# Mutational analysis of a nanobody designed against a TauD/TfdA-like protein

The target is a bacterial protein containing a TauD/TfdA-like domain. The site spans an acidic and hydrophobic helical stretch, a second helical stretch, adjoining loops and nearby strands that carry arginines.

Target: MPEPTVGFPAAAADFPGKVLEGIEEDLLRYGLGVVRLDEPLPNDHFRKLGSALGTAIPETAPAVQSYVEDGVVLNLLADAGITQDVSLQPFASNPLSLHSEGSGRSVADQPRYIVLMCVEPGDNSASTVLVPMDEVAAGLDAEDLRLLRATRYADAPGVPTVVRARGDHTVFSFRDFQQDALRWVCEAEGATPDAVNGALGRLLARMYDARGASGVLWSRGLLVVIDNTRFFHGRTAGLPHAAARTRHLKRLRIR

Starting nanobody: QVQLVESGGGLVRTGGSLRLSCAASGSISSILVVKWYRQAPGLQREWIATITRVGLKDYASSVEGRFTGSRENEETVYLYLNNLEPEDTAVYYCEVLLDDDFEWYWGQGTQVTVSS

Co-folded model of the target and the binder:
Amino acid sequence: MPEPTVGFPAAAADFPGKVLEGIEEDLLRYGLGVVRLDEPLPNDHFRKLGSALGTAIPETAPAVQSYVEDGVVLNLLADAGITQDVSLQPFASNPLSLHSEGSGRSVADQPRYIVLMCVEPGDNSASTVLVPMDEVAAGLDAEDLRLLRATRYADAPGVPTVVRARGDHTVFSFRDFQQDALRWVCEAEGATPDAVNGALGRLLARMYDARGASGVLWSRGLLVVIDNTRFFHGRTAGLPHAAARTRHLKRLRIR
Amino acid sequence: QVQLVESGGGLVRTGGSLRLSCAASGSISSILVVKWYRQAPGLQREWIATITRVGLKDYASSVEGRFTGSRENEETVYLYLNNLEPEDTAVYYCEVLLDDDFEWYWGQGTQVTVSS
Repeated sequence: MPEPTVGFPAAAADFPGKVLEGIEEDLLRYGLGVVRLDEPLPNDHFRKLGSALGTAIPETAPAVQSYVEDGVVLNLLADAGITQDVSLQPFASNPLSLHSEGSGRSVADQPRYIVLMCVEPGDNSASTVLVPMDEVAAGLDAEDLRLLRATRYADAPGVPTVVRARGDHTVFSFRDFQQDALRWVCEAEGATPDAVNGALGRLLARMYDARGASGVLWSRGLLVVIDNTRFFHGRTAGLPHAAARTRHLKRLRIR
Repeated sequence: QVQLVESGGGLVRTGGSLRLSCAASGSISSILVVKWYRQAPGLQREWIATITRVGLKDYASSVEGRFTGSRENEETVYLYLNNLEPEDTAVYYCEVLLDDDFEWYWGQGTQVTVSS
């Protein structure tokens, strides 16, 4: 199984140069680009990195507008505490279960890349968890994959199936529903509700049992690019009341 | 002065194929990223493909599987359009990020017309 790169050191002043090329090479190879910058990129270079990968997706949720810069850069200040509001989850200190970004949306509306850069790691101990989709797929048997290739969320027309192929890779559009029941439709021949729910349960189990899972421990200048078609991601619990300094990440979502 | 020239458009029947090219001229050393767009009559310009120098590729769902981006050399890139349909009729544009100055430049467009 591919080992996510540890990342490579670089000077922010050398951007784009080897910073951009190194990130692109690691994205192509591993679906994950990690660079340890000596300081965070300034906003204009951060945005230029995003534009080199694709098109930045506007941050339009009303609840986060005071954290949005230039319409597309989200300043994730870990000051929301614990929340049930989905739009505020990136700001929260509670754990965030494994998912692909935008799993209930059409492929055209899902980000391809998520760019995260640490401006200030703060005292929050939460880490970002990354789980390779190809490893998860390798842990599912052929019948489970057959069913999941024909299964999609029931609630949104145009969503992709839970499993699809993209070149040599297996892509999931799926999230851990935790206590909630997933409503689904399945068009596979001979599918029964028990068989499909079983396949979904085994998918979830493999996501949390993947040996290639990696944790990102944020430090100032760490920049991570996640291919949303190659990795599930999530977050461990943070320390909501003990932090002396607030963690500050910047995010771009790229289509 | 940087100039981008798209070419390879034309008239083709349904099911046909075309190869569009986007070439940078002047003293430019290489294209880091090409983005392809199209604009059908009366519609907004839509993104259809992004190809980076190292080979990362992404396509709009409307063209995935039918269109393929490739690179001829550091100054010229292609978009192969296969299994064309009348709905693919549009002016096709490239937008490129150049290595020398890290700025984006637009081409002027090339017409593709698909007859039934």

Numbering is sequential along each chain and follows no antibody scheme. All structures and binding effects are computed and would need confirming by experiment. Each trial mutates the reference, meaning the best binder so far, and is compared with it.

## Trial 1

R53K and K57A alter CDR2, where R53 forms a salt bridge with target E21 and the K57 backbone hydrogen-bonds to target R112 and R166. With both mutations, the binder is expected to bind more tightly, and it becomes the reference.

K53 only grazes target E24, and A57 has little contact with the arginines. These contacts do not explain the gain, although removing a lysine near arginines may ease repulsion.

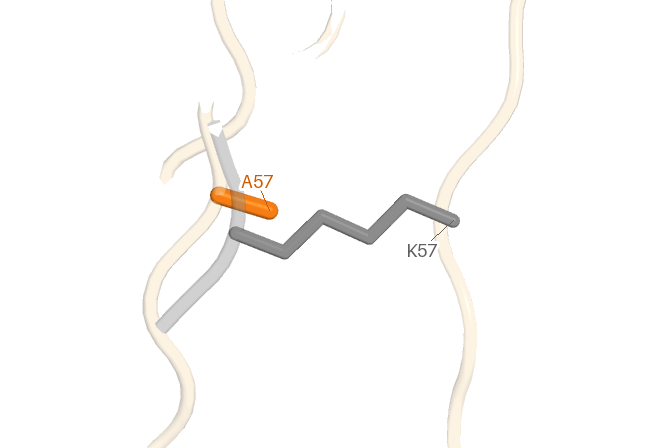
K57A, with no target residue near enough to draw; close-ups show old side chains in gray, new ones in orange and target residues in blue. Here and below, any dashes link polar atoms that lie close in one sampled model; the text goes by what most predictions agree on, which may be fewer bonds.

## Trial 2

K53L and A57V put hydrophobic side chains at the same positions, which lie at the fringes of target E24 and of R112 and R166, respectively. The mutations severely compromise predicted affinity.

No reliable binding mode emerges. Leucine may suit the acidic surroundings poorly, but valine could also be responsible.

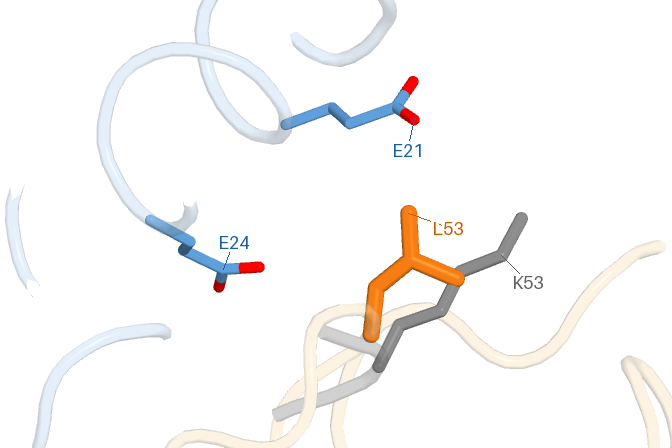
K53L with target E21 and E24.

## Trial 3

K35F replaces a CDR1 lysine that hydrogen-bonds to the backbone of target S51 and G54, and G55S replaces a CDR2 glycine that skims target L28. If both are engineered into the binder, the target is predicted to find it a much looser partner.

The variant cannot be placed with confidence. Phenylalanine cannot donate the lysine's hydrogen bonds, and serine may restrict the loop.

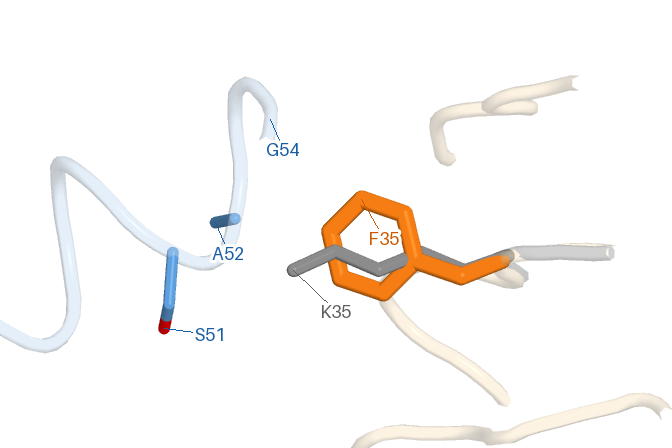
K35F with target S51, A52 and G54, the variant overlaid on the earlier pose.

## Trial 4

K53D reverses the charge of a binder residue that grazes target E24. The variant is expected to fall short of the reference in binding the target.

D53 lies close to E24, and binder L56 loses its packing on that glutamate. Repulsion between the carboxylates is the likely cause.

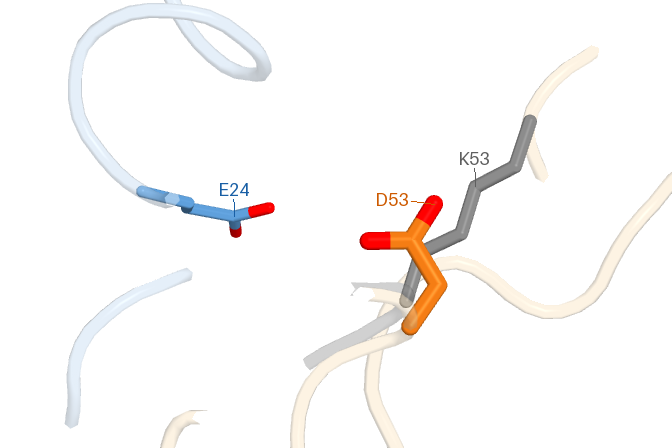
K53D with target E24.

## Trial 5

L56Y changes a CDR2 leucine resting on target E24, L27 and L28. W104F changes a CDR3 tryptophan that hydrogen-bonds to target S51 and packs against S51 and A52. With these mutations, the binder is expected to bind far less tightly.

Its placement is uncertain. Phenylalanine lacks the indole hydrogen-bond donor and a rigid tyrosine ring may fit poorly, but the effects cannot be separated.

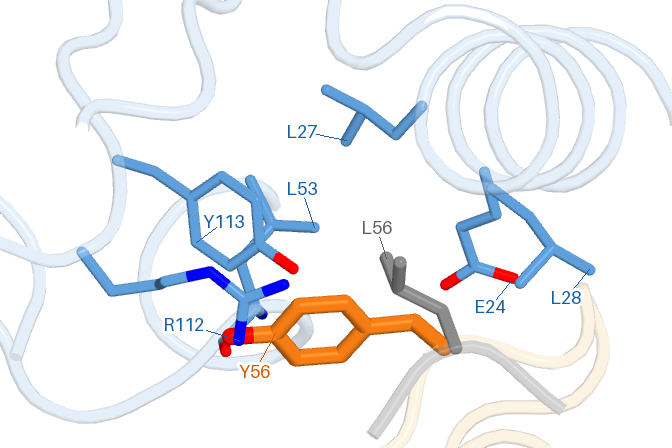
L56Y with target E24, L27, L28, L53, R112 and Y113, the variant overlaid on the earlier pose.

## Trial 6

Y59K in CDR2 and L97I in CDR3 replace residues in marginal contact with target R255 and A52, respectively. The pair sharply reduces predicted affinity.

No dependable complex is obtained, which such light contacts do not explain. Either residue may help support the binder's loops.

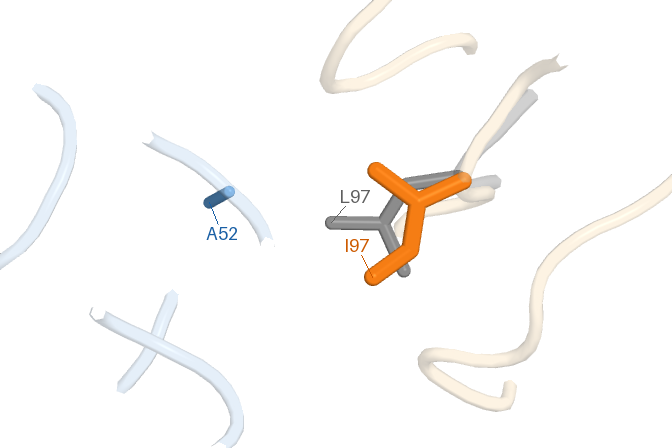
L97I with target A52.

## Trial 7

L97P alone changes the binder leucine that skims target A52. The target is predicted to find this variant a far looser partner.

The binding mode is unresolved. Proline removes a backbone hydrogen-bond donor and may distort the base of CDR3.

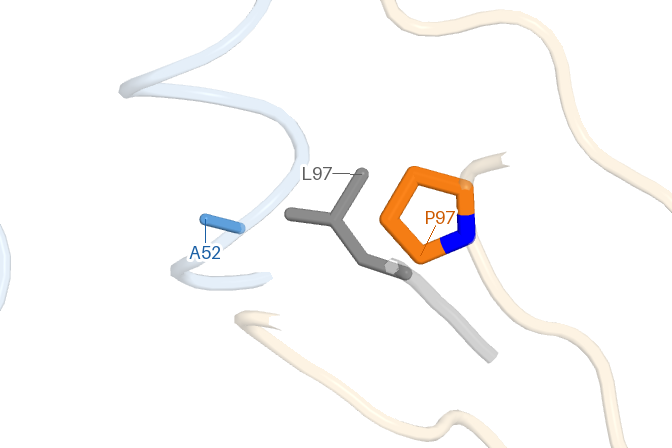
L97P with target A52, the variant overlaid on the earlier pose.

## Trial 8

K35G removes the side chain bonded to the backbone of target S51 and G54, while W104V shrinks the one covering S51 and A52. The variant is expected to fall well below the reference in binding.

No credible placement is found, plausibly because both hydrogen bonding and packing are stripped from the same patch.

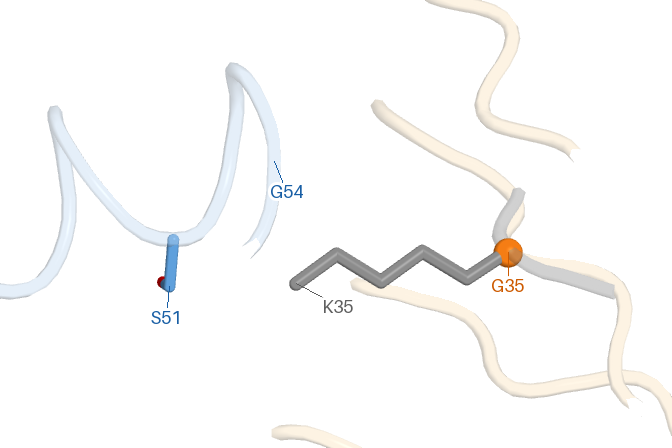
K35G with target S51 and G54, the variant overlaid on the earlier pose.

## Trial 9

V33T changes a CDR1 valine that packs against target A52. With V33T, the binder is expected to bind more tightly, and the mutation is carried into the reference.

T33 keeps the packing and hydrogen-bonds to the A52 backbone, while binder T52 gains a hydrogen bond to target E24. Some contacts elsewhere lapse, but adding a hydroxyl with little change in shape probably suits this spot.

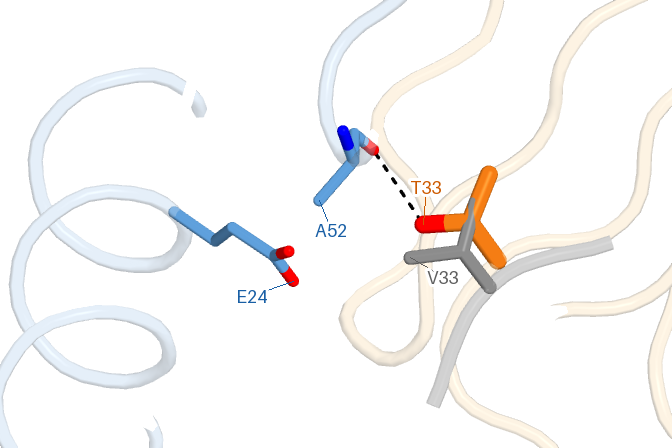
V33T with target E24 and A52.

## Trial 10

T52I replaces the binder threonine that packs against and hydrogen-bonds to target E24, and G55L replaces the glycine near target L28. Together they cause a large drop in predicted affinity.

I52 packs against target E24 and L53 without the hydrogen bond, and L55 still only skims L28. Binder V54 loses its packing on target E24 and E25, suggesting that the added bulk displaces CDR2.

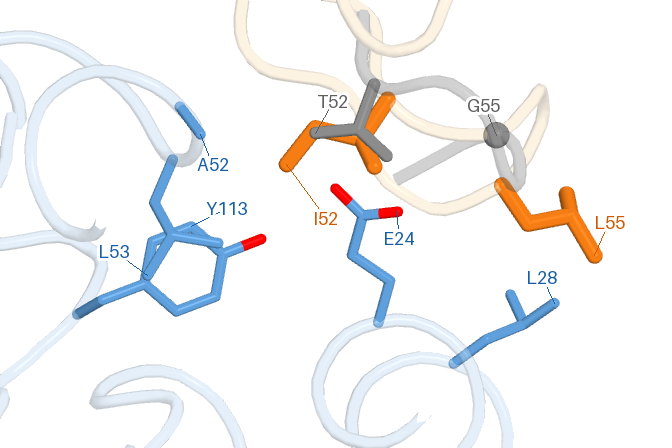
T52I and G55L with target E24, L28, A52, L53 and Y113.

## Trial 11

K35L replaces the lysine bonded to the backbone of target S51 and G54. D58S replaces a CDR2 aspartate that forms salt bridges with target R112, R166 and R255. The target is predicted to find this binder a looser partner.

L35 merely brushes target T55, and S58 retains only a hydrogen bond to R112. Either loss of polar contacts could account for the decline.

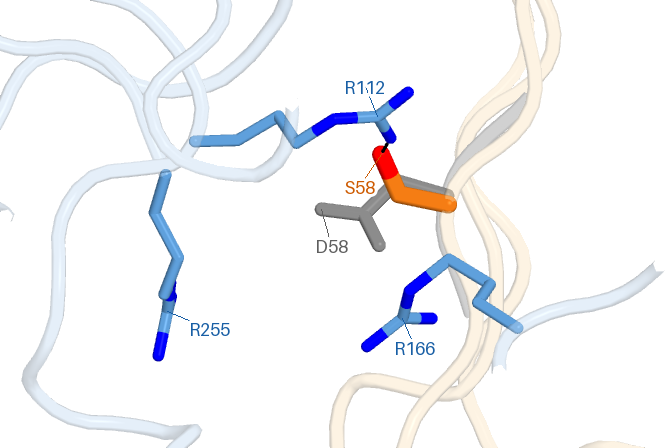
D58S with target R112, R166 and R255.

## Trial 12

V54E changes a CDR2 valine that packs against target E24 and E25. Given V54E, predicted binding falls far short of the reference.

E54 sits near target E21, while binder T33 loses its packing on target A52 and K35 loses contact with target G54. Repulsion from the acidic helix probably shifts the wider interface.

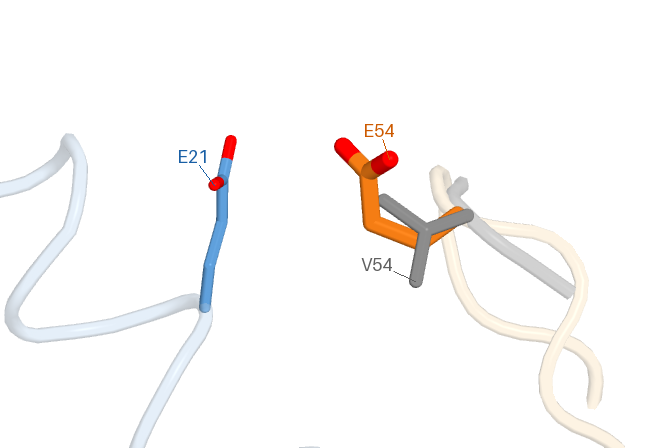
V54E with target E21, the old binder overlaid on the new pose.

## Trial 13

L56I substitutes an isomer for the binder leucine on target E24, L27 and L28. With L56I, the binder is expected to bind less tightly.

I56 touches the same residues and some contacts appear elsewhere, but binder A57 loses a backbone hydrogen bond to target R112 and D58 loses its salt bridge to R255. Branching nearer the backbone may nudge the adjoining segment out of position.

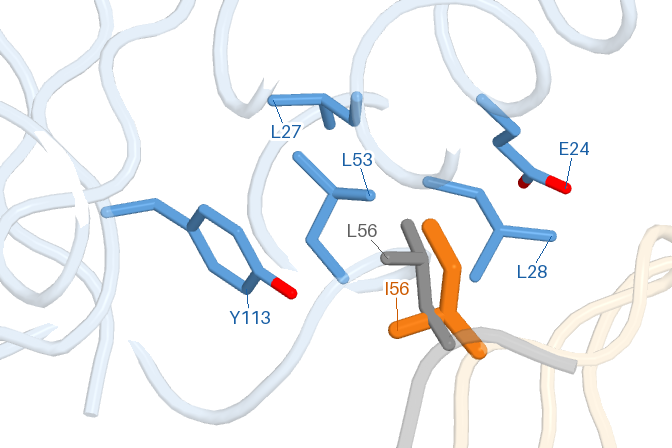
L56I with target E24, L27, L28, L53 and Y113.

## Trial 14

L32F enlarges a CDR1 leucine that grazes target L20, and L56R replaces the leucine on target E24, L27 and L28. The mutations boost predicted affinity, and both enter the reference.

F32 packs against target L20, E21 and E24. R56 forms a salt bridge with E24, packs against target L27, L53 and Y113, and hydrogen-bonds to Y113 and the backbone of A52 and L53. Binder K53 gains a salt bridge to E21, although T33 loses its A52 contacts and T52 its hydrogen bond. Arginine plausibly suits this mixed surface by combining a long aliphatic stem with a charged tip, but neither mutation is tested alone.

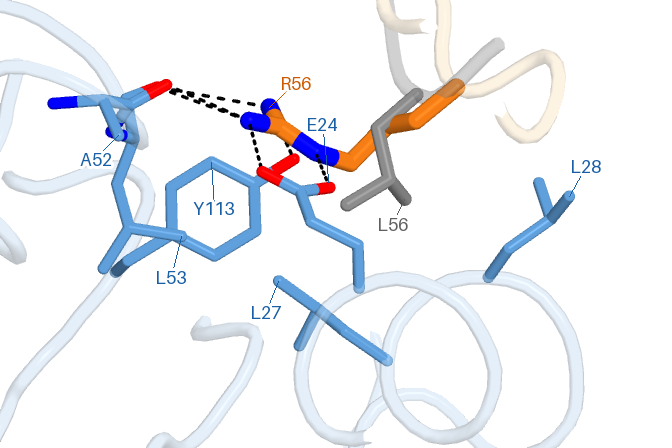
L56R with target E24, L27, L28, A52, L53 and Y113.

## Trial 15

D101E and F102L alter CDR3. D101 skims target K48, while F102 packs against target P16, G17 and L20 and makes a backbone hydrogen bond to K48. The target is predicted to find the variant a looser partner.

E101 only brushes P16. L102 keeps the backbone bond but packs against target P16, H45 and K48, and the salt bridges from binder E103 to K48 and K53 to E21 disappear. Leucine may cover the G17 and L20 surface less well than a ring does.

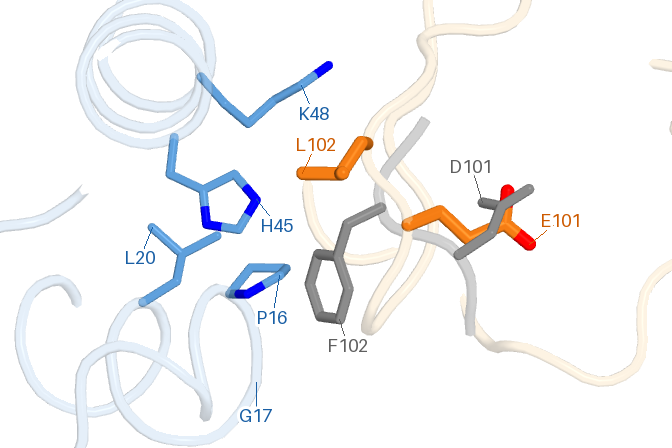
F102L and D101E with target P16, G17, L20, H45 and K48.

## Trial 16

L97V shortens the binder leucine near target L20 and A52, and W104K replaces the tryptophan on target S51 and A52. The variant is expected to bind far more weakly than the reference.

Its position is unresolved. Lysine probably cannot reproduce the indole's broad packing, though valine may also contribute.

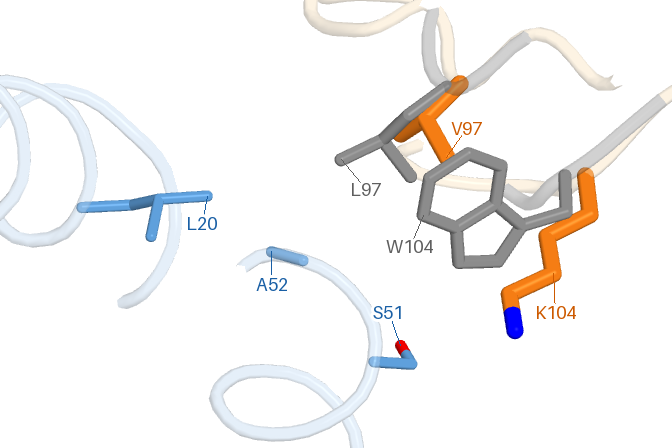
W104K and L97V with target L20, S51 and A52, the variant overlaid on the earlier pose.

## Final design and target preferences

The best design comes from trial 14 and carries L32F, V33T, R53K, L56R and K57A. Its interface is modelled with confidence, and it is predicted to bind far better than the starting nanobody.

Final nanobody: QVQLVESGGGLVRTGGSLRLSCAASGSISSIFTVKWYRQAPGLQREWIATITKVGRADYASSVEGRFTGSRENEETVYLYLNNLEPEDTAVYYCEVLLDDDFEWYWGQGTQVTVSS

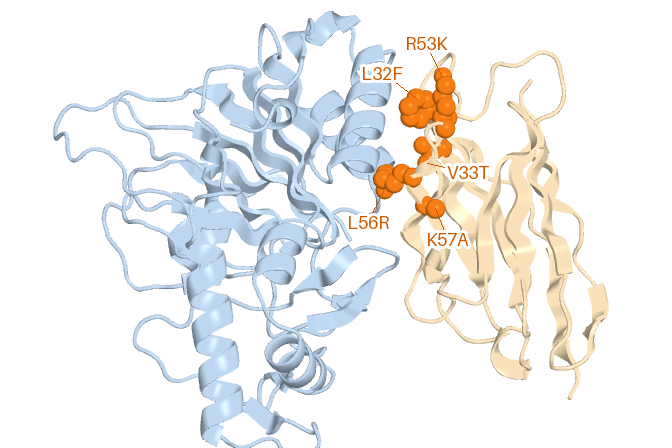
The final complex, with the target in pale blue, the binder in pale orange and side chains that differ from the start as orange spheres.

Along the target's acidic helix, the predictions favor positive charge at binder positions 53 and 56, an aromatic ring at 32, and compact, uncharged T52 and V54. Around target S51 to G54, they favor the hydrogen-bond donors K35 and W104. Binder D58 complements target R112, E103 pairs with target K48, and F102 covers target P16, G17 and L20. Threonine at 33 and alanine at 57 are retained despite little direct contact in the final model.

The clearest things to avoid are acidic residues at binder positions 53 and 54, isoleucine at 56 and proline at 97. Every variant replacing K35, G55 or W104 also has lower predicted affinity, though these positions change only in paired mutations, so their individual importance remains an inference.